# Mutating a minibinder against a bacterial DUF1330 protein

The target is a bacterial DUF1330 domain-containing protein, possibly represented here by a single domain. Its site combines a helical surface with neighbouring strands, and the binder is an 80-residue minibinder.

Target sequence: MKAYWIALYKRIDSQENLKNYGAKVTGIIKSYGGKPLVRGGKFETLEGETYPRTVIWEFPNYEQAMKCHDSKEYQDGWAIARDTTERNLQIVEGFSTE

Starting binder: NKYLNPSYAFELLKKYLAGGLKSFEEFKKLAKEAFEDEEDFEEFLEGAEELVEEFKKAGNMSEKEIEEEVDQFEMNFFAV

Backbone model:
């Protein structure tokens, strides 16, 4: 079953830090089979709390998404933006269509 | 070094949009050198072509507007 990396950004104090984080880890996330589905695209908050930026990646399965997140390489990259960024990040398993 | 550094391609795009390169073909040739992965370059190029089209429709954009639009493109290109 596919799995989904869903980042809901609440506060971004440094656009530069967030860019540098992304530049460092995009290759890492792809190396675990990640493929982008949503990259800060146009949005409308129809109900509930507003998140100014949404990012979604698809992974081949839940284990690969978790391994990516827990890897030293990813965490070293996240450290670049961690102290200037507030987000919810969730990895959620999809359902099989076959 | 300007080779194998994807951020350099976004600086080249700013330069092209500001009229600092002779042609889009020159821009493409130089920007390709910033990418090791051909698929990453094609993804970059697709987004860059969309921005160039938007700038053509707007007529002119200030240097600040160019910087802001290209910076937003870069942010989304590396979104995680």
């Amino acid at each position: 079953m596919k799995a989904y990396w869903i980042a809901l950004y609440k506060r971004i104090d440094s656009q530069e830090n967030l860019k540098n984080y992304g530049a460092k880890v995009t290759g890492i996330i792809k190396s675990y089979g990640g493929k982008p589905l949503v990259r800060g695209g146009k949005f409308e908050t129809l109900e509930g709390e507003t998140y100014p930026r949404t990012v979604i990646w698809e992974f081949p399965n839940y284990e690969q998404a978790m391994k990516c997140h827990d890897s030293k390489e990813y965490q070293d990259g996240w450290a670049i933006a961690r102290d200037t960024t507030e987000r919810n990040l969730q990895i959620v398993e999809g359902f099989s269509t076959e | 070094n300007k080779y194998l550094n994807p951020s350099y391609a976004f600086e080249l795009l700013k330069k092209y949009l500001a009229g600092g390169l002779k042609s889009f073909e020159e821009f493409k040739k130089l920007a390709k050198e910033a990418f090791e992965d051909e698929e990453d370059f094609e993804e970059f190029l697709e987004g860059a072509e969309e921005l160039v089209e938007e700038f053509k429709k707007a007529g002119n954009m200030s240097e600040k507007e160019i910087e802001e639009e290209v910076d937003q493109f870069e942010m989304n290109f590396f979104a995680v």

The starting binder meets the site through helix 3, helix 4 and the loop at its C-terminus. All structures here, and every gain, loss or neutral effect, are computed rather than measured. Each mutant is made from and compared with the parent, the best design so far.

## 1. M75S and V80F

Binder Met75 rests against target Gln15, Leu18 and Lys19, while the terminal Val80 sits among target Trp5, Tyr21, Val25 and Ile29. The mutant ranks far worse, with no reliable placement. Serine may give up too much nonpolar surface, or phenylalanine may overfill the pocket.

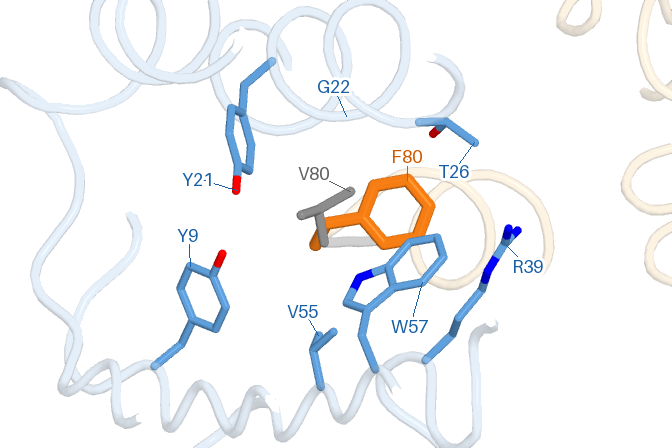
V80F near target Tyr21, Val55 and Trp57, with the old side chain gray, the new one orange and target residues blue. In every panel, a dashed line is a polar contact in that particular model; the text goes by what most predictions agree on, which may be fewer bonds.

## 2. E43R and M75L

Binder Glu43 forms salt bridges with target Lys30 and Arg39; Met75 also hydrogen-bonds through the backbone to target Arg53. This mutant scores below the parent. Leu75 keeps methionine's packing partners and touches Arg53, but without that bond. Arg43 puts a positive charge beside Arg39, making repulsion a plausible cause.

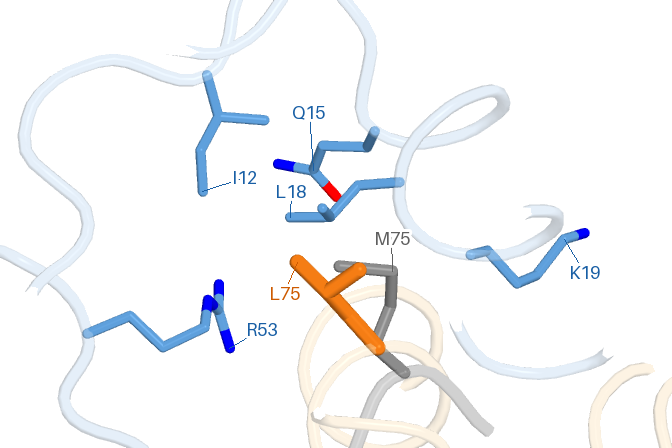
M75L with target Gln15, Leu18, Lys19 and Arg53.

## 3. E74Q and A79F

Binder Glu74 pairs with target Lys19, and Ala79 nestles against target Arg39 and Val55. The predicted effect is strongly negative, and the binding mode becomes uncertain. Glutamine removes the charge needed for a salt bridge, while phenylalanine may be too bulky beside the strands.

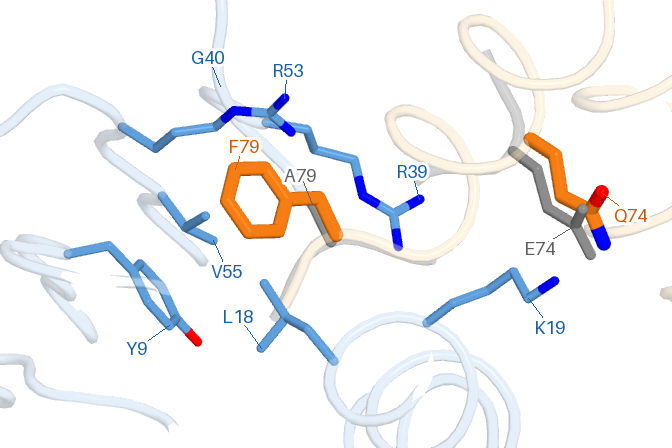
A79F and E74Q with target Lys19, Arg39 and Val55.

## 4. E43P and F78A

Binder Glu43 bridges target Lys30 and Arg39, and Phe78 covers target Gly22 and Ala23. The mutant scores far below the parent and has no dependable pose. Proline could distort helix 3 as well as remove its charge pairing, and alanine probably leaves the target's helix poorly covered.

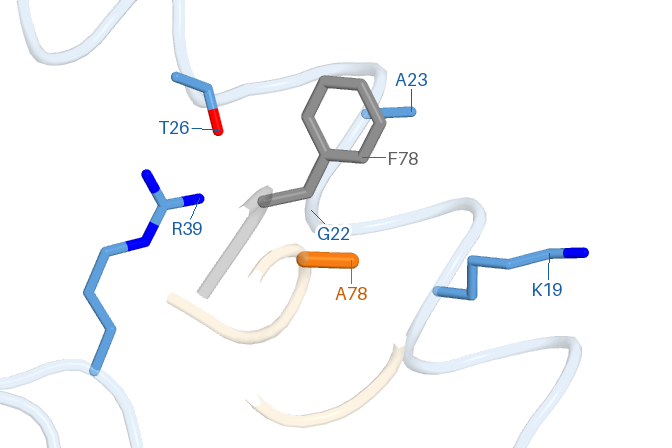
F78A with target Gly22, Ala23 and Thr26.

## 5. D40S and F77Y

Binder Asp40 makes a salt bridge with target Lys30, and Phe77 makes a backbone hydrogen bond to target Arg39. The predicted effect is neutral, so the parent stays. Ser40 only grazes Lys30, suggesting that this bridge is dispensable here. Tyr77 preserves the backbone bond, which needs no particular side-chain group.

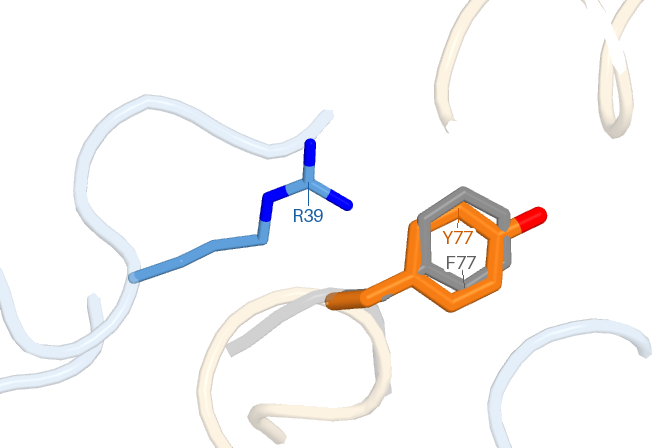
F77Y beside target Arg39.

## 6. E43L and E74I

Both binder glutamates meet positive charges: Glu43 at target Lys30 and Arg39, Glu74 at target Lys19. The mutant ranks far worse, and its position on the target is unresolved. Nonpolar replacements cannot form salt bridges, a likely cost, though the two losses cannot be separated.

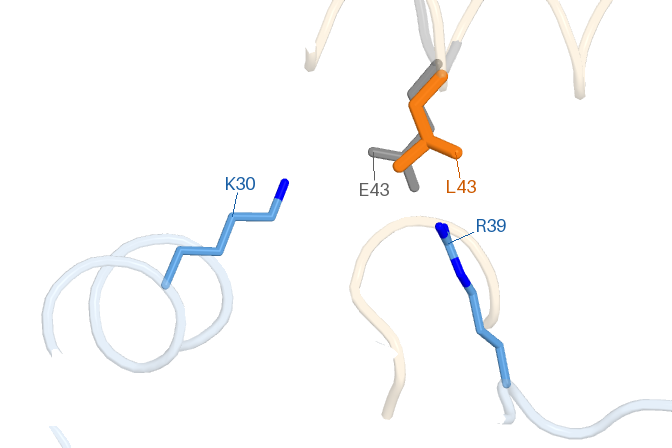
E43L with target Lys30 and Arg39.

## 7. E74D and N76H

Binder Glu74 lies along target Lys19, while Asn76 touches target Arg39 and hydrogen-bonds to Arg53. The score falls far below the parent's, with no trustworthy complex. Aspartate keeps the charge but may lack the reach, and histidine's ring may fit poorly near the arginines.

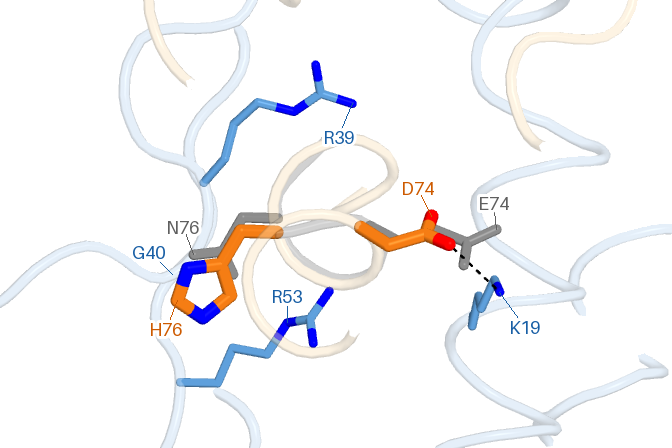
N76H and E74D with target Lys19, Arg39 and Arg53.

## 8. A79M and V80I

Binder Ala79 and Val80 fit against the target's strands, making backbone hydrogen bonds to Trp57 and Tyr9, respectively. The predicted effect is strongly negative, and no convincing pose emerges. Both replacements stay nonpolar but add volume, which hints at limited room around the tail.

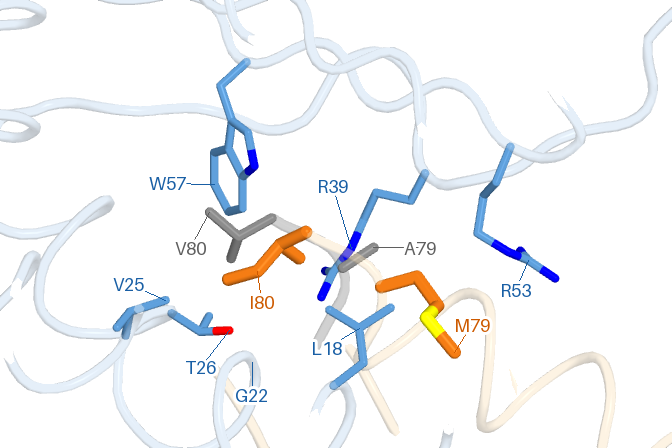
V80I and A79M with target Val25, Arg39 and Trp57.

## 9. N76T and F77D

Binder Asn76 hydrogen-bonds to target Arg53, and both it and Phe77 contact target Arg39. This mutant ranks far worse and cannot be placed with confidence. Threonine and aspartate both favor helices only weakly, so the end of helix 4 may suffer.

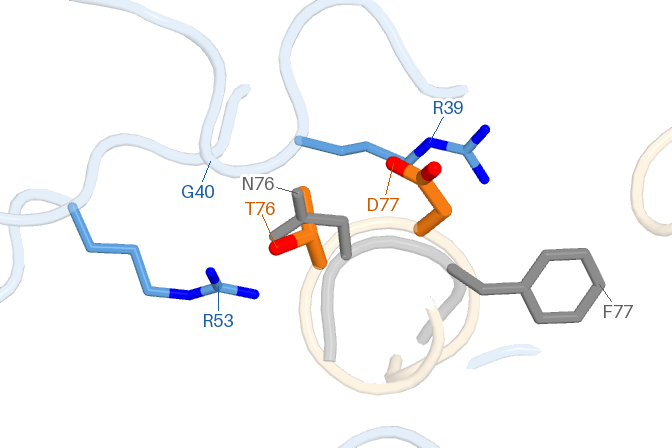
N76T and F77D, laid onto the parent's pose, with target Arg39, Gly40 and Arg53.

## 10. F78L and V80A

Binder Phe78 lies over target Gly22 and Ala23, and Val80 occupies the nonpolar pocket. The mutant scores far below the parent. Leu78 retains its neighbours, but Ala80 packs only against Tyr21 and changes its backbone bonding. Binder Ala79 loses target Val55 and Trp57. Despite new backbone bonds to target Arg39, an underfilled pocket probably unseats the tail.

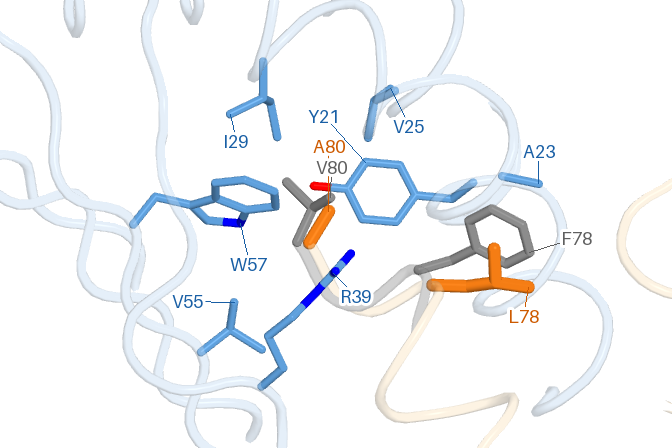
V80A and F78L with target Tyr21, Ala23, Val25 and Ile29.

## 11. S7L and D71L

Neither binder Ser7, in helix 1, nor Asp71, in helix 4, has a steady target contact. The mutant ranks better and becomes the parent. Leu7 now meets target Lys19 and Ala23, and Leu71 also leans on Lys19. Covering lysine's hydrocarbon stem plausibly outweighs the loss of the Glu43 bridge to target Lys30 and the Phe77 bond to target Arg39. Neither leucine can be credited alone.

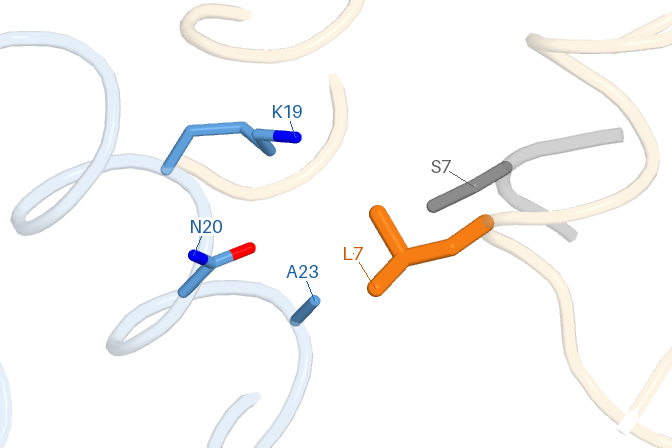
S7L with target Lys19, Asn20 and Ala23.

## 12. M75Y and A79V

In this parent, binder Met75 touches target Gln15 and bonds to Arg53, while Ala79 still meets target Arg39 and Val55. The predicted effect is strongly negative, leaving the pose in doubt. Either tyrosine's ring or valine's branch could crowd the site.

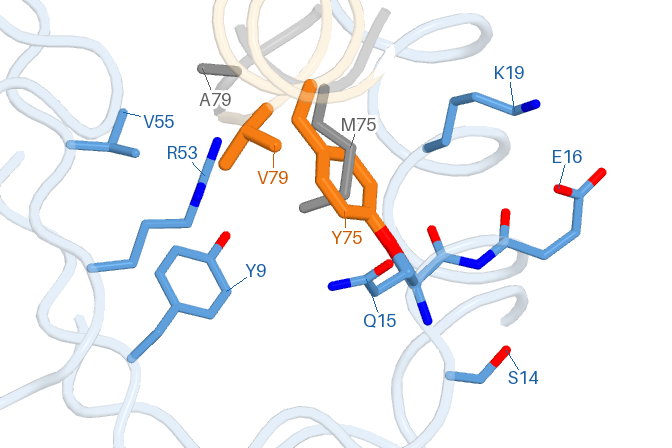
A79V and M75Y with target Gln15, Lys19, Arg53 and Val55.

## 13. L7K and V80I

Binder Leu7 covers target Lys19 and Ala23, and Val80 remains in its pocket. The mutant ranks far worse, without a credible placement. Lys7 may repel Lys19. Isoleucine at 80 also appeared in mutant 8, so even one extra carbon is suspect, though never tested alone.

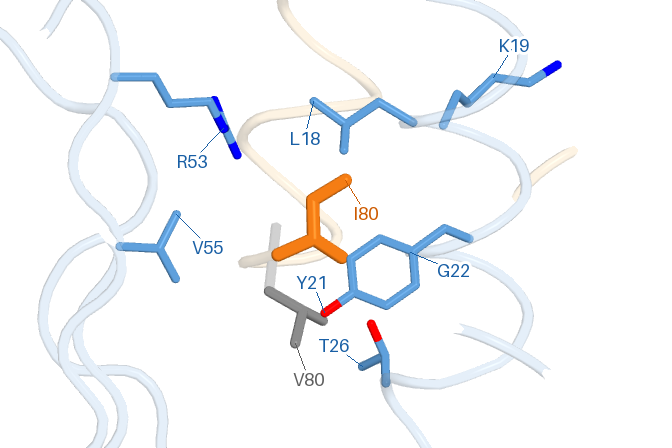
V80I with target Leu18, Tyr21, Thr26 and Val55.

## 14. D40E and A79G

Binder Asp40 pairs with target Lys30, and Ala79's methyl group contacts target Arg39 and Val55. This mutant scores far below the parent. Glu40 scarcely reaches Lys30. Gly79 keeps the backbone bond to target Trp57 but loses the packing, and Val80 loses target Trp5, Tyr9 and Val25 while gaining Leu18. Since mutant 5 tolerated losing the Lys30 bridge, a loosened tail is the likelier cause.

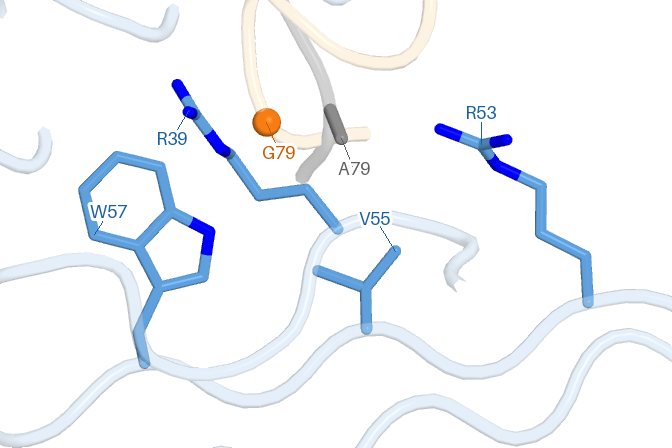
A79G with target Arg39, Val55 and Trp57.

## 15. M75L and N76E

Binder Met75 contacts target Gln15 and Arg53, while Asn76 now only brushes target Arg39 and Arg53. The predicted effect is positive, and this mutant becomes the parent. Leu75 reaches Gln15, Leu18 and Lys19 while keeping the backbone bond to Arg53. Glu76 settles against Arg39, where negative charge may help even without a salt bridge. M75L also appeared in mutant 2, which suggests that E43R was the liability there, although the parents differ.

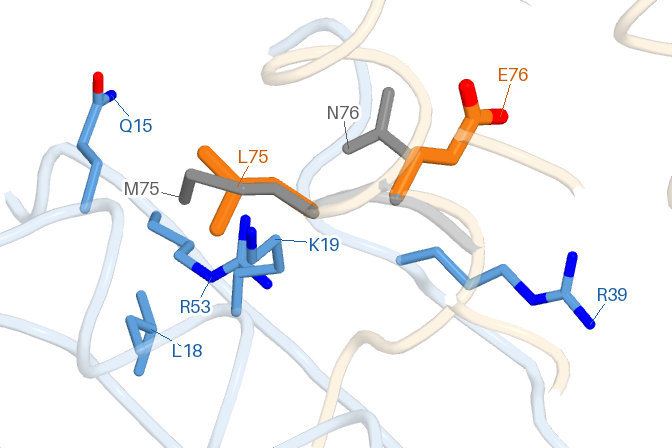
M75L and N76E with target Gln15, Leu18, Lys19, Arg39 and Arg53.

## 16. L71H and A79Q

Binder Leu71 rests on target Lys19, and Ala79 contacts target Arg39, Val55 and Trp57. The mutant ranks far worse. His71 trades its packing for a hydrogen bond to target Glu16. Gln79 bonds to Arg39 and Arg53 but leaves Val55 and Trp57, and binder Leu75 loses target Leu18 and Arg53. The new polar contacts apparently cannot replace the close fit.

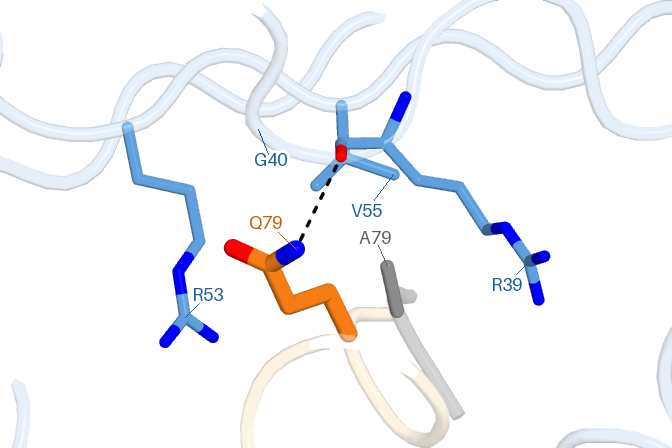
A79Q with target Arg39, Arg53 and Val55.

## 17. L7V and Q72K

Binder Leu7 meets target Lys19 and Ala23, and Gln72 hydrogen-bonds to target Gln15. The mutant scores far below the parent. Val7 seems too short, hardly reaching either partner, and Lys72 makes no lasting contact. Binder Ala79 also loses target Val55, and Val80 loses target Trp5 and Tyr9; the local changes do not explain this distant shift.

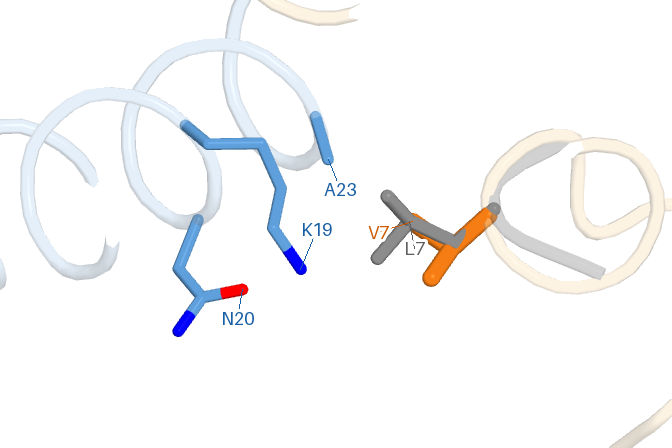
L7V with target Lys19, Asn20 and Ala23.

## What this target wants from a binder

The best design is mutant 15, carrying S7L, D71L, M75L and N76E. It ranks far better than the start, and its predicted interface is confident.

Final binder: NKYLNPLYAFELLKKYLAGGLKSFEEFKKLAKEAFEDEEDFEEFLEGAEELVEEFKKAGNMSEKEIEEEVLQFELEFFAV

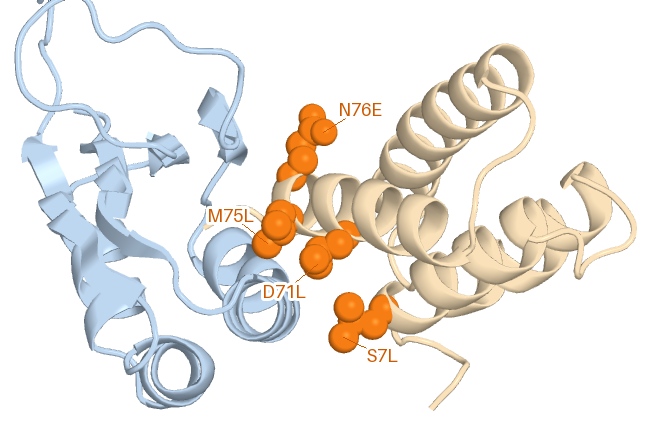
The final complex, with the target pale blue, the binder pale orange and side chains that differ from the start as orange spheres.

The predictions favor nonpolar cover for the target's helical surface: binder leucines at 7, 71 and 75 around target Lys19, and Phe78 over target Gly22, Ala23 and Thr26. At the tail, they favor Ala79 against target Val55 and Val80 in the pocket of target Trp5, Tyr21, Val25 and Ile29, with backbone bonds to Trp57 and Tyr9.

Around this core, they favor binder Glu74 paired with target Lys19, Glu43 and Glu76 near target Arg39, and Gln72 bonded to target Gln15. Binder positions 40 and 77 appear to tolerate serine and tyrosine, respectively.

Because the mutations came in pairs, individual preferences remain inferences. With that caution, the predictions argue against enlarging or shrinking binder residues 79 and 80, shortening Leu7, replacing Glu43 or Glu74, and placing positive charge beside target Lys19 or Arg39.